The starting design was an 88-residue minibinder of three helices, set against a stress-response A/B barrel domain-containing protein from leotiomyceta. All structures and outcomes described here were computed, and none was measured in an experiment.

Target sequence: MPVYHVVLFKLKPDVTAQQVDNWREMVLAMHGQVPGLLKISFGEPLPITASRAQGFNIGIVAILDKADTIPIYATHSAHQPVMKMRQELCTDSLAYDMEFES

Starting design: QSQQERIVRFIERSLQQEERDLQQAQQNPPRLSRAERQKVRREARLARQLRRYLRQYRRLQRQGASSAQLERIYQRILQVGAQILFQD

Here is the predicted structure of the unmutated complex.
Amino acid sequence: MPVYHVVLFKLKPDVTAQQVDNWREMVLAMHGQVPGLLKISFGEPLPITASRAQGFNIGIVAILDKADTIPIYATHSAHQPVMKMRQELCTDSLAYDMEFES
Amino acid sequence: QSQQERIVRFIERSLQQEERDLQQAQQNPPRLSRAERQKVRREARLARQLRRYLRQYRRLQRQGASSAQLERIYQRILQVGAQILFQD
């Protein structure tokens, strides 16, 4: 059963657009390297609902082939620079993993 | 199995770094708000729990425990590890 791996982040106040773009590139590069990672997207909240995002201003949505792929994804070598960049740029994160019918 | 072993070794290395950071903070306490101190205490409790599960996993592995026994403790390692380590 496939999984939506959803993580929302709060950026530190002094993070630049270039730092976000570099992080985006690292996130998107995991596709094709992590077995079972079917799709991954990186984005900001849409302006129309951004005020309801409770201060979260970056999000990822990944599609994993199954729940067992979650630890494979999290510990993969392609994920390590993504994790280091998150630690450097963010003050908080919120993770929500859910199975879905495909 | 080799994938499970790779994941456990990653968690062990990450936990070792967290344990060193916690030890350093005890020796040179940073100035923290009440909320920040509560978070640090929760993380310390989770780190100790994760270390106990990792020790149990390695002990059972050395003793030749069944795949089913190893799988049960592996799932506990993942559950606690996710609370500390799987945030992206």

The binder's first helix lay along a helical stretch of the target. Its Gln3 rested on target Ile72, Arg6 hydrogen-bonded to target Thr75, Ile7 covered target Pro71 and Ile72, and Phe10 met target Thr75 and Gln80. Leu78, in the third helix, also leaned on Pro71. In the binder's tail, Phe86 lay over target Pro71, Ala74 and Thr75. The terminal Asp88 sat among target Phe9, His79, Met83 and Arg86, with hydrogen bonds to Tyr73 and His79 and a salt bridge to Arg86.

Round 1 swapped Tyr74→Gln, Leu78→Phe and Phe86→Lys in the binder, which sharply reduced predicted affinity. The variant could not be placed reliably on the target. All three original residues had reached target Pro71, Tyr74 only faintly. A charged lysine may have suited the largely nonpolar patch under Phe86 poorly, but its effect could not be separated from the others.

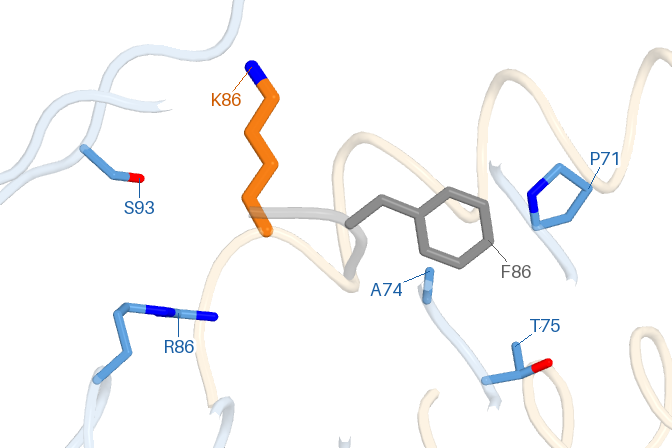
Phe86→Lys laid onto the earlier pose near target Pro71, Ala74 and Thr75, with the old side chain gray, the new one orange and target residues blue. Throughout, dashed lines are the polar contacts of just the one model drawn; a bond that most other predictions lack is treated as absent in the text.

Round 2 tried Ser14→Asn and Leu85→Gly, a variant predicted to bind far worse than the start, and it was dropped. No dependable pose emerged. Neither original residue had been in steady contact with the target, so the contacts did not explain the loss.

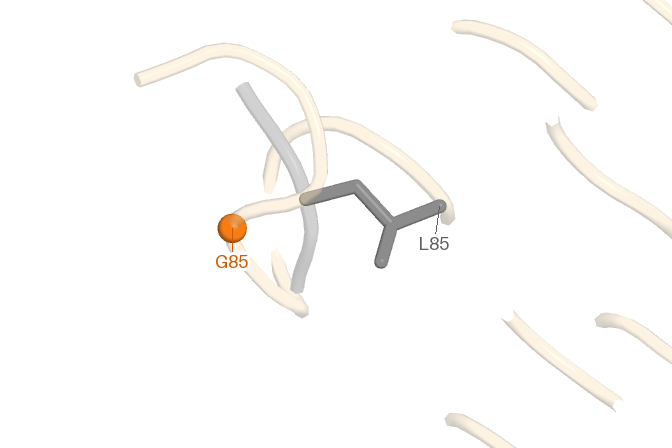
Leu85→Gly laid onto the earlier pose, with no target residue close enough to be drawn.

In round 3, with Leu78→Met, Leu85→Met and Asp88→Gly, the modelled interaction was greatly weakened. The binder's position became uncertain. Glycine removed the acidic side chain that had paired with target Arg86 and filled the space beside His79 and Met83. That was a plausible cause, though the leucine on target Pro71 had changed too.

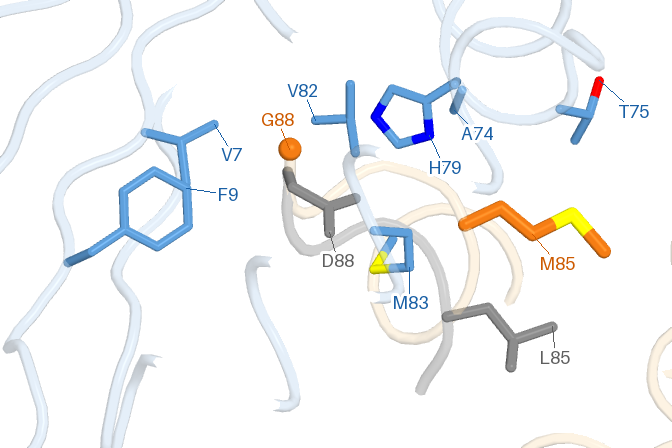
Asp88→Gly and Leu85→Met, with target residues including Phe9, His79 and Met83.

In round 4, the predicted affinity conferred by Gln3→Leu, Ile77→Val and Asp88→Glu exceeded that of the start. Leu3 stayed on target Ile72, offering it a more hydrophobic partner, while position 77 had no steady contact before or after. Glu88 kept the salt bridge to target Arg86 and the contacts with His79 and Met83, touched Val82 in place of Phe9, and hydrogen-bonded through its backbone to His5 and Tyr73. Binder Phe10 also reached target Met83. The longer acid may have seated the tail better, though no swap was tested alone. All three were carried forward in the best design so far.

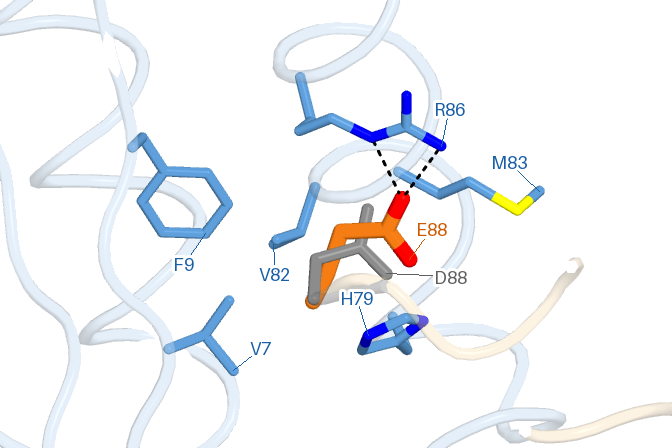
Asp88→Glu among target Val7, Phe9, His79, Val82, Met83 and Arg86.

Round 5 altered this binder by Arg6→Asp, Phe86→Leu and Glu88→Lys, and its predicted grip was greatly loosened. No convincing complex formed. Lysine put a positive charge where the acid had paired with target Arg86, which probably caused repulsion. The variant also shrank the side chain covering target Pro71 and Ala74 and reversed the charge of a residue that had grazed target Thr75 and His76.

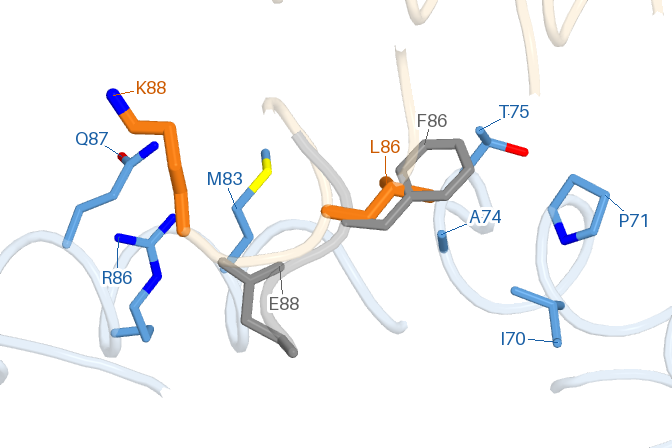
Glu88→Lys and Phe86→Leu laid onto the earlier pose, near target Pro71, Ala74, Met83 and Arg86.

In round 6, Ile7→Val and Leu85→Gly cut predicted affinity steeply. The variant had no reliable placement. Ile7 had rested on target Pro71 and Thr75, while Leu85 had no steady partner. Slightly less bulk on the first helix, combined with a more flexible tail, may have been too much for this version of the binder.

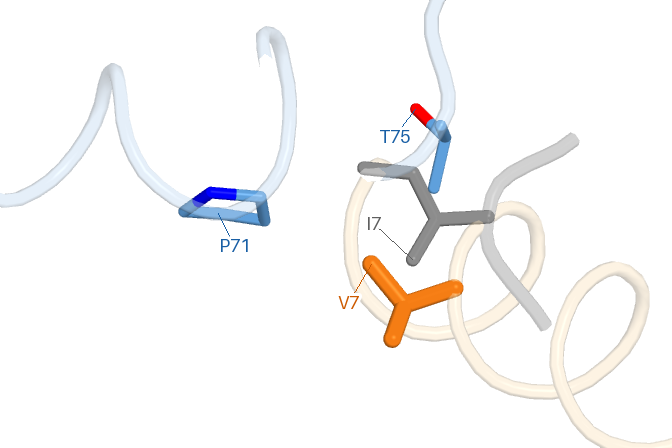
Ile7→Val beside target Pro71 and Thr75.

Round 7 made the Gln75→Arg and Gln87→Leu variant, which was expected to bind far worse and was set aside. Its pose was unresolved. Binder Gln75 had made no steady contact, but Gln87 had lain against target Arg86 and hydrogen-bonded to Ser93. A leucine side chain cannot make that bond, and perhaps found nothing to replace it in this setting.

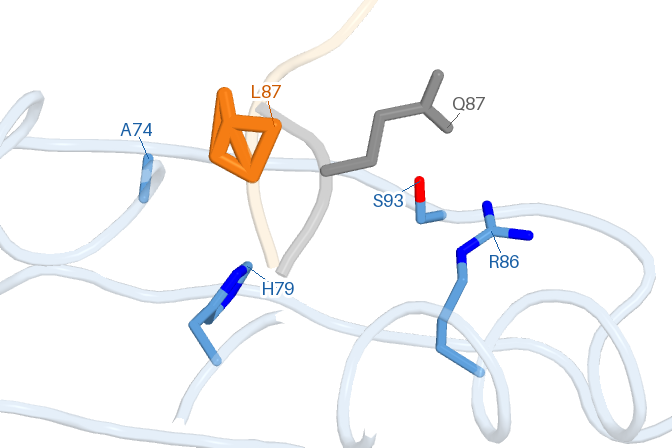
Gln87→Leu with target Ala74, His79, Arg86 and Ser93.

In round 8, with Phe10→Leu and Leu78→Thr, the computed interaction was weakened. Leu10 touched target Ile72 and Thr75, where the ring had spanned Thr75, Gln80 and Met83, and the smaller, polar Thr78 let go of target Pro71. Binder Leu3 and Ile7 picked up target Asp68 while losing Ile72 and Thr75 respectively, and a salt bridge from binder Lys39 to target Asp92 disappeared. The helices appeared to have settled into a poorer fit.

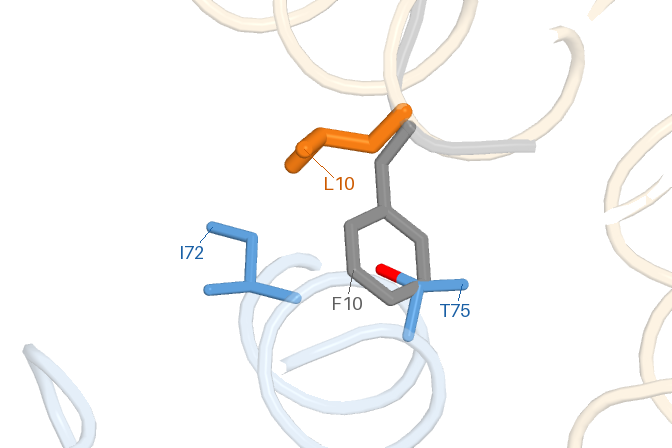
Phe10→Leu near target Ile72 and Thr75, with the old binder laid onto the new pose.

In round 9, the predicted affinity with Arg6→Tyr and Glu88→Asp trailed that of the best design so far. Tyr6 rested on target Thr75 and hydrogen-bonded to its backbone, a closer engagement than the arginine's. Asp88 recovered its original contacts, salt bridge included, but binder Gln87 no longer lay against target Arg86. Together with round 4, this suggested a preference for glutamate, although neither round isolated it.

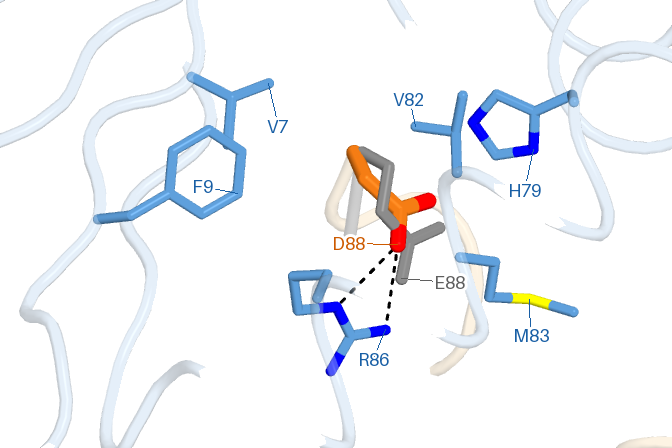
Glu88→Asp among target Phe9, His79, Val82, Met83 and Arg86.

Round 10 introduced Leu78→Gln and Glu88→His, and the modelled grip became far looser. The binder found no dependable seat. Glutamine placed a polar group where leucine had covered target Pro71, and histidine lacked the negative charge that had matched target Arg86. Either change could have been responsible.

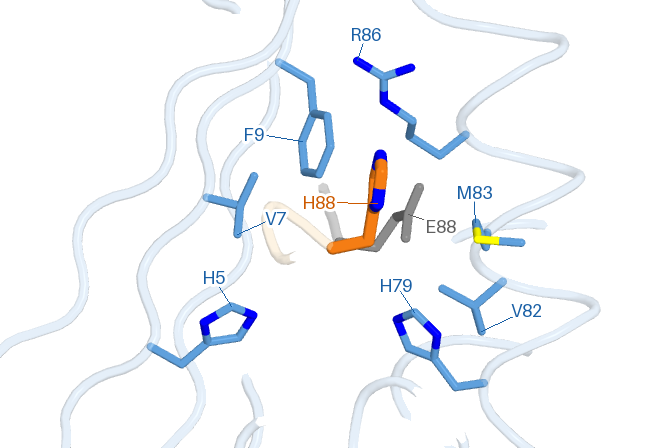
Glu88→His with target residues including His5, His79, Met83 and Arg86.

In round 11, Arg6→Glu and Glu88→Met greatly lowered the expected affinity. Again the pose was uncertain. Methionine might seem suited to a site lined by target Val82 and Met83, but it could not form the salt bridge to Arg86. Hydrophobic bulk was apparently no substitute for the acid, with the caveat that the charge at binder position 6 was reversed too.

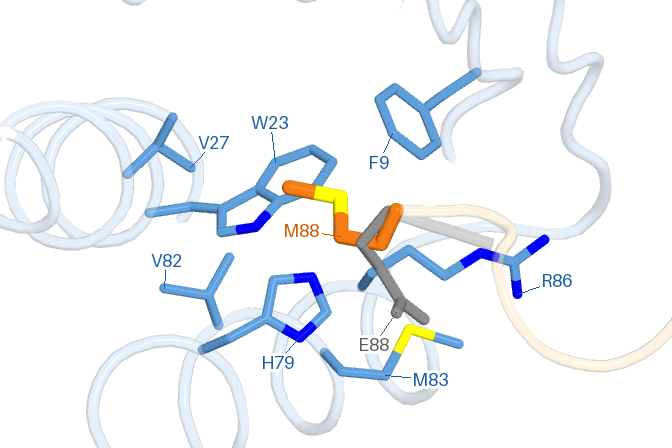
Glu88→Met with target residues including Phe9, Trp23, Val82, Met83 and Arg86.

Round 12 tested Lys39→His with Glu88→Thr, a variant computed to bind far worse, and it was discarded. It could not be positioned with any certainty. Lys39, in the binder's second helix, had paired with target Asp92, and Glu88 with target Arg86. Giving up these complementary charges was the likely cost.

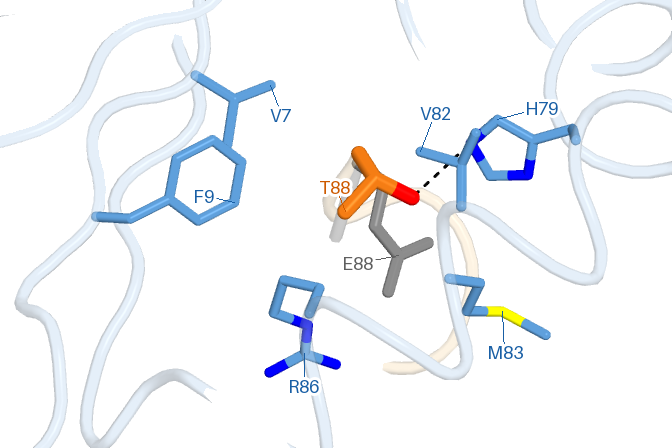
Glu88→Thr among target Phe9, His79, Val82, Met83 and Arg86.

In round 13, with Leu85→Gly and Gln87→Leu, the predicted interaction was strengthened. The tail rearranged, and Leu87 took over target Pro71 and Ala74 from binder Phe86. Glu88 reached Val7 and Ala95 on the target's strands and hydrogen-bonded to Ser93, the former partner of Gln87. Gly85 only brushed target Met83, which binder Phe10 no longer touched.

Each swap had appeared in much poorer variants, the glycine in rounds 2 and 6 and the leucine in round 7. Glycine's backbone freedom may have let the leucine turn toward the nonpolar patch, making them useful as a pair, though those earlier variants carried other swaps as well. Both were kept in the new best design so far.

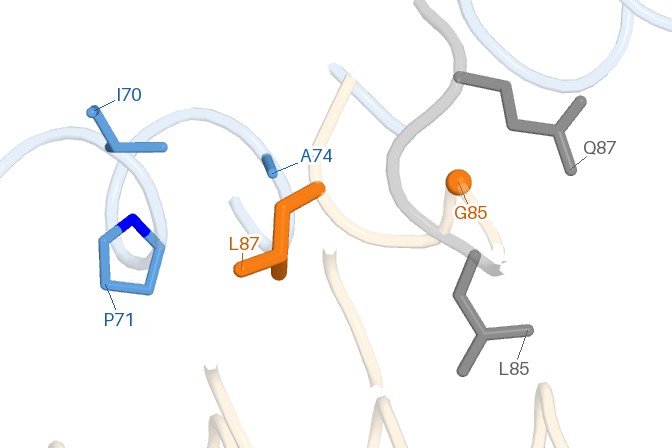
Gln87→Leu and Leu85→Gly near target Ile70, Pro71 and Ala74, with the old binder laid onto the new pose.

In round 14, the affinity predicted for Leu3→Phe and Lys39→Tyr fell far short of the best design so far. Phe3 still rested on target Ile72, but Tyr39 gave up the salt bridge to target Asp92 without finding another partner, and binder Leu78 came away from target Pro71. The bulkier rings may have disturbed how the helices sat, and the share owed to the salt bridge was unclear.

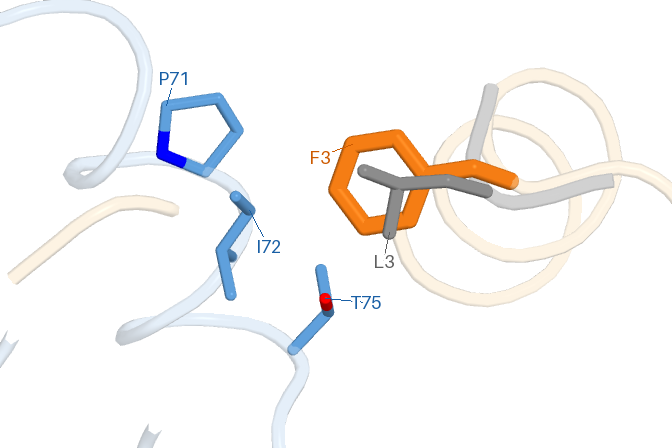
Leu3→Phe beside target Pro71, Ile72 and Thr75.

Round 15 changed the binder by Phe10→Val, Gln56→Arg and Glu71→Arg, and its computed hold was loosened. The pose shifted, with Val10 on target Pro71 and Thr75, both of which binder Ile7 lost. Leu3 moved from target Ile72 to Ala67 and Pro71, and binder Arg6 formed a salt bridge with target Asp68. Neither new arginine contacted the target steadily. The slide of the first helix may have caused the loss, but it could not be assigned to one swap.

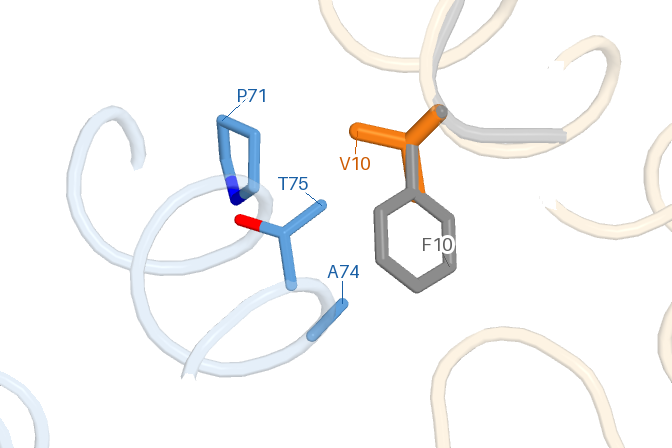
Phe10→Val near target Pro71, Ala74 and Thr75, with the old binder laid onto the new pose.

In round 16, Arg6→Ala, Phe10→Met and Leu78→Phe reduced predicted affinity by a wide margin. No trustworthy pose remained. Arg6 had skimmed target Ile72 and Thr75, Phe10 had met Thr75 and Gln80, and Leu78 had covered Pro71. Reshaping so much of this face at once probably spoiled its fit, even though all the replacements were nonpolar.

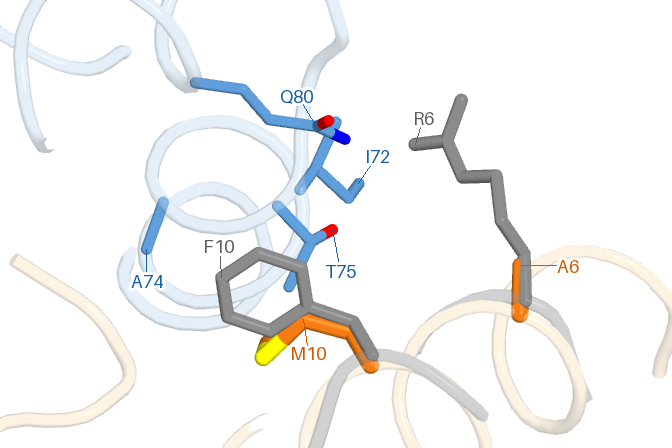
Phe10→Met and Arg6→Ala laid onto the earlier pose, near target Ile72, Ala74, Thr75 and Gln80.

Round 17 combined Gln17→Asp, Pro29→Arg and Ser67→Pro, with no clear gain or loss in predicted binding. None of these positions had a steady target contact before or after. The salt bridge from binder Lys39 to target Asp92 vanished, which suggested it was dispensable. The swaps were not carried forward.

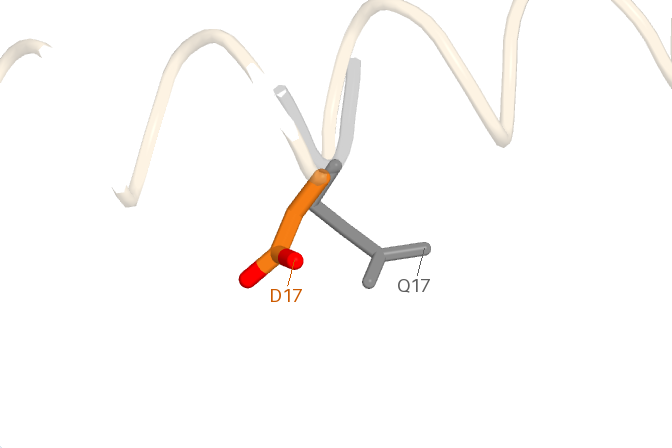
Gln17→Asp, with no target residue near enough to be drawn.

In round 18, with Ile7→Val and Phe10→Val, the modelled interaction was strengthened. Binder Val7 sat on target Pro71 and Ile72, and Val10 kept target Thr75 while giving up Gln80. The gain came even though binder Leu3 left Ile72 and Lys39 lost its salt bridge. These swaps had appeared separately in the poorer variants of rounds 6 and 15, with different companions. As they lie about a helical turn apart, shortening both may have let the helix settle evenly against the target. This became the best design so far.

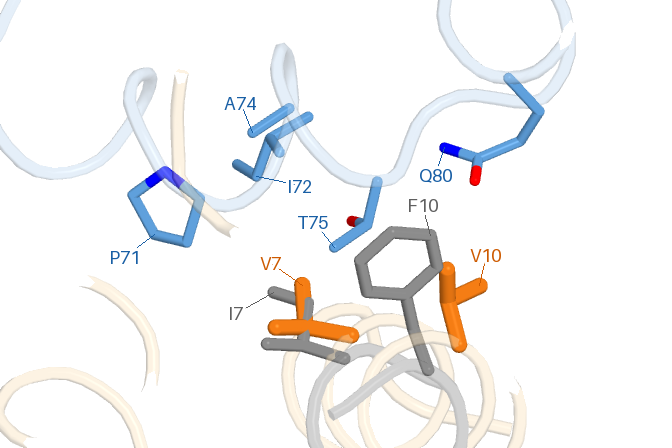
Ile7→Val and Phe10→Val with target Pro71, Ile72, Ala74, Thr75 and Gln80.

In round 19, the predicted affinity with Arg6→Ile, Tyr74→Arg and Leu78→Phe lay far below that of the best design so far. Position 6 lost its light touch on target Ile72 and His76, and position 74 its slight contact with target Pro71, while Phe78 still rested on that proline. These small changes in contact did not account for so large a loss.

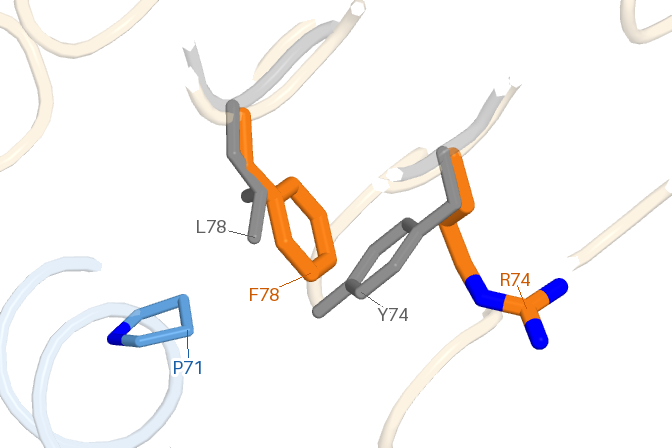
Leu78→Phe and Tyr74→Arg beside target Pro71.

The best design overall came from round 18. It carried Gln3→Leu, Ile7→Val, Phe10→Val, Ile77→Val, Leu85→Gly, Gln87→Leu and Asp88→Glu. It was predicted to bind far better than the start, and its interface was modelled with confidence.

Final design: QSLQERVVRVIERSLQQEERDLQQAQQNPPRLSRAERQKVRREARLARQLRRYLRQYRRLQRQGASSAQLERIYQRVLQVGAQIGFLE

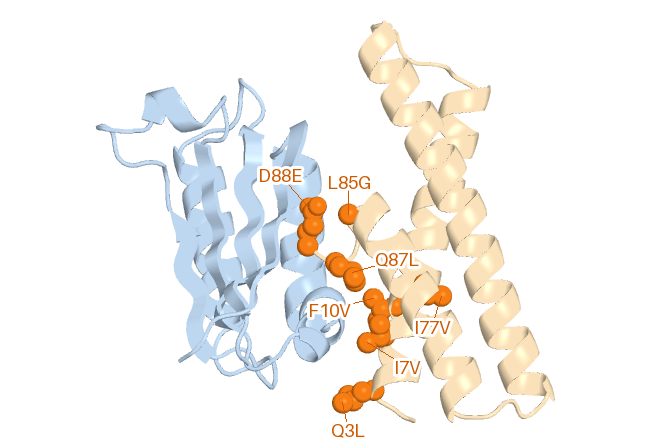
The whole final complex, with the target pale blue, the binder pale orange and the side chains that differ from the start as orange spheres.

The predictions favored an acid at binder position 88, preferably glutamate, paired with target Arg86 and reaching His5, Val7, Ser93 and Ala95 on the strands. They also favored aliphatic side chains over the target's helical patch: binder Val7 on Pro71 and Ile72, Val10 on Thr75, Leu78 on Pro71, and Leu87 on Pro71 and Ala74. The two valines brought a gain only when they came together, as did Leu87 and Gly85, so each pair is best treated as a unit.

The predictions argued against removing the acid at position 88, since every such variant lost its reliable pose. Every variant replacing binder Leu78, whether with an aromatic, a polar residue or methionine, also fared worse, as did every one replacing the lightly engaged Arg6. All of these came with other swaps, so they are cautions and fall short of proof. The salt bridge to target Asp92 appeared optional, while the best predicted fit combined compact nonpolar cover around target Pro71 with an acidic tail at target Arg86.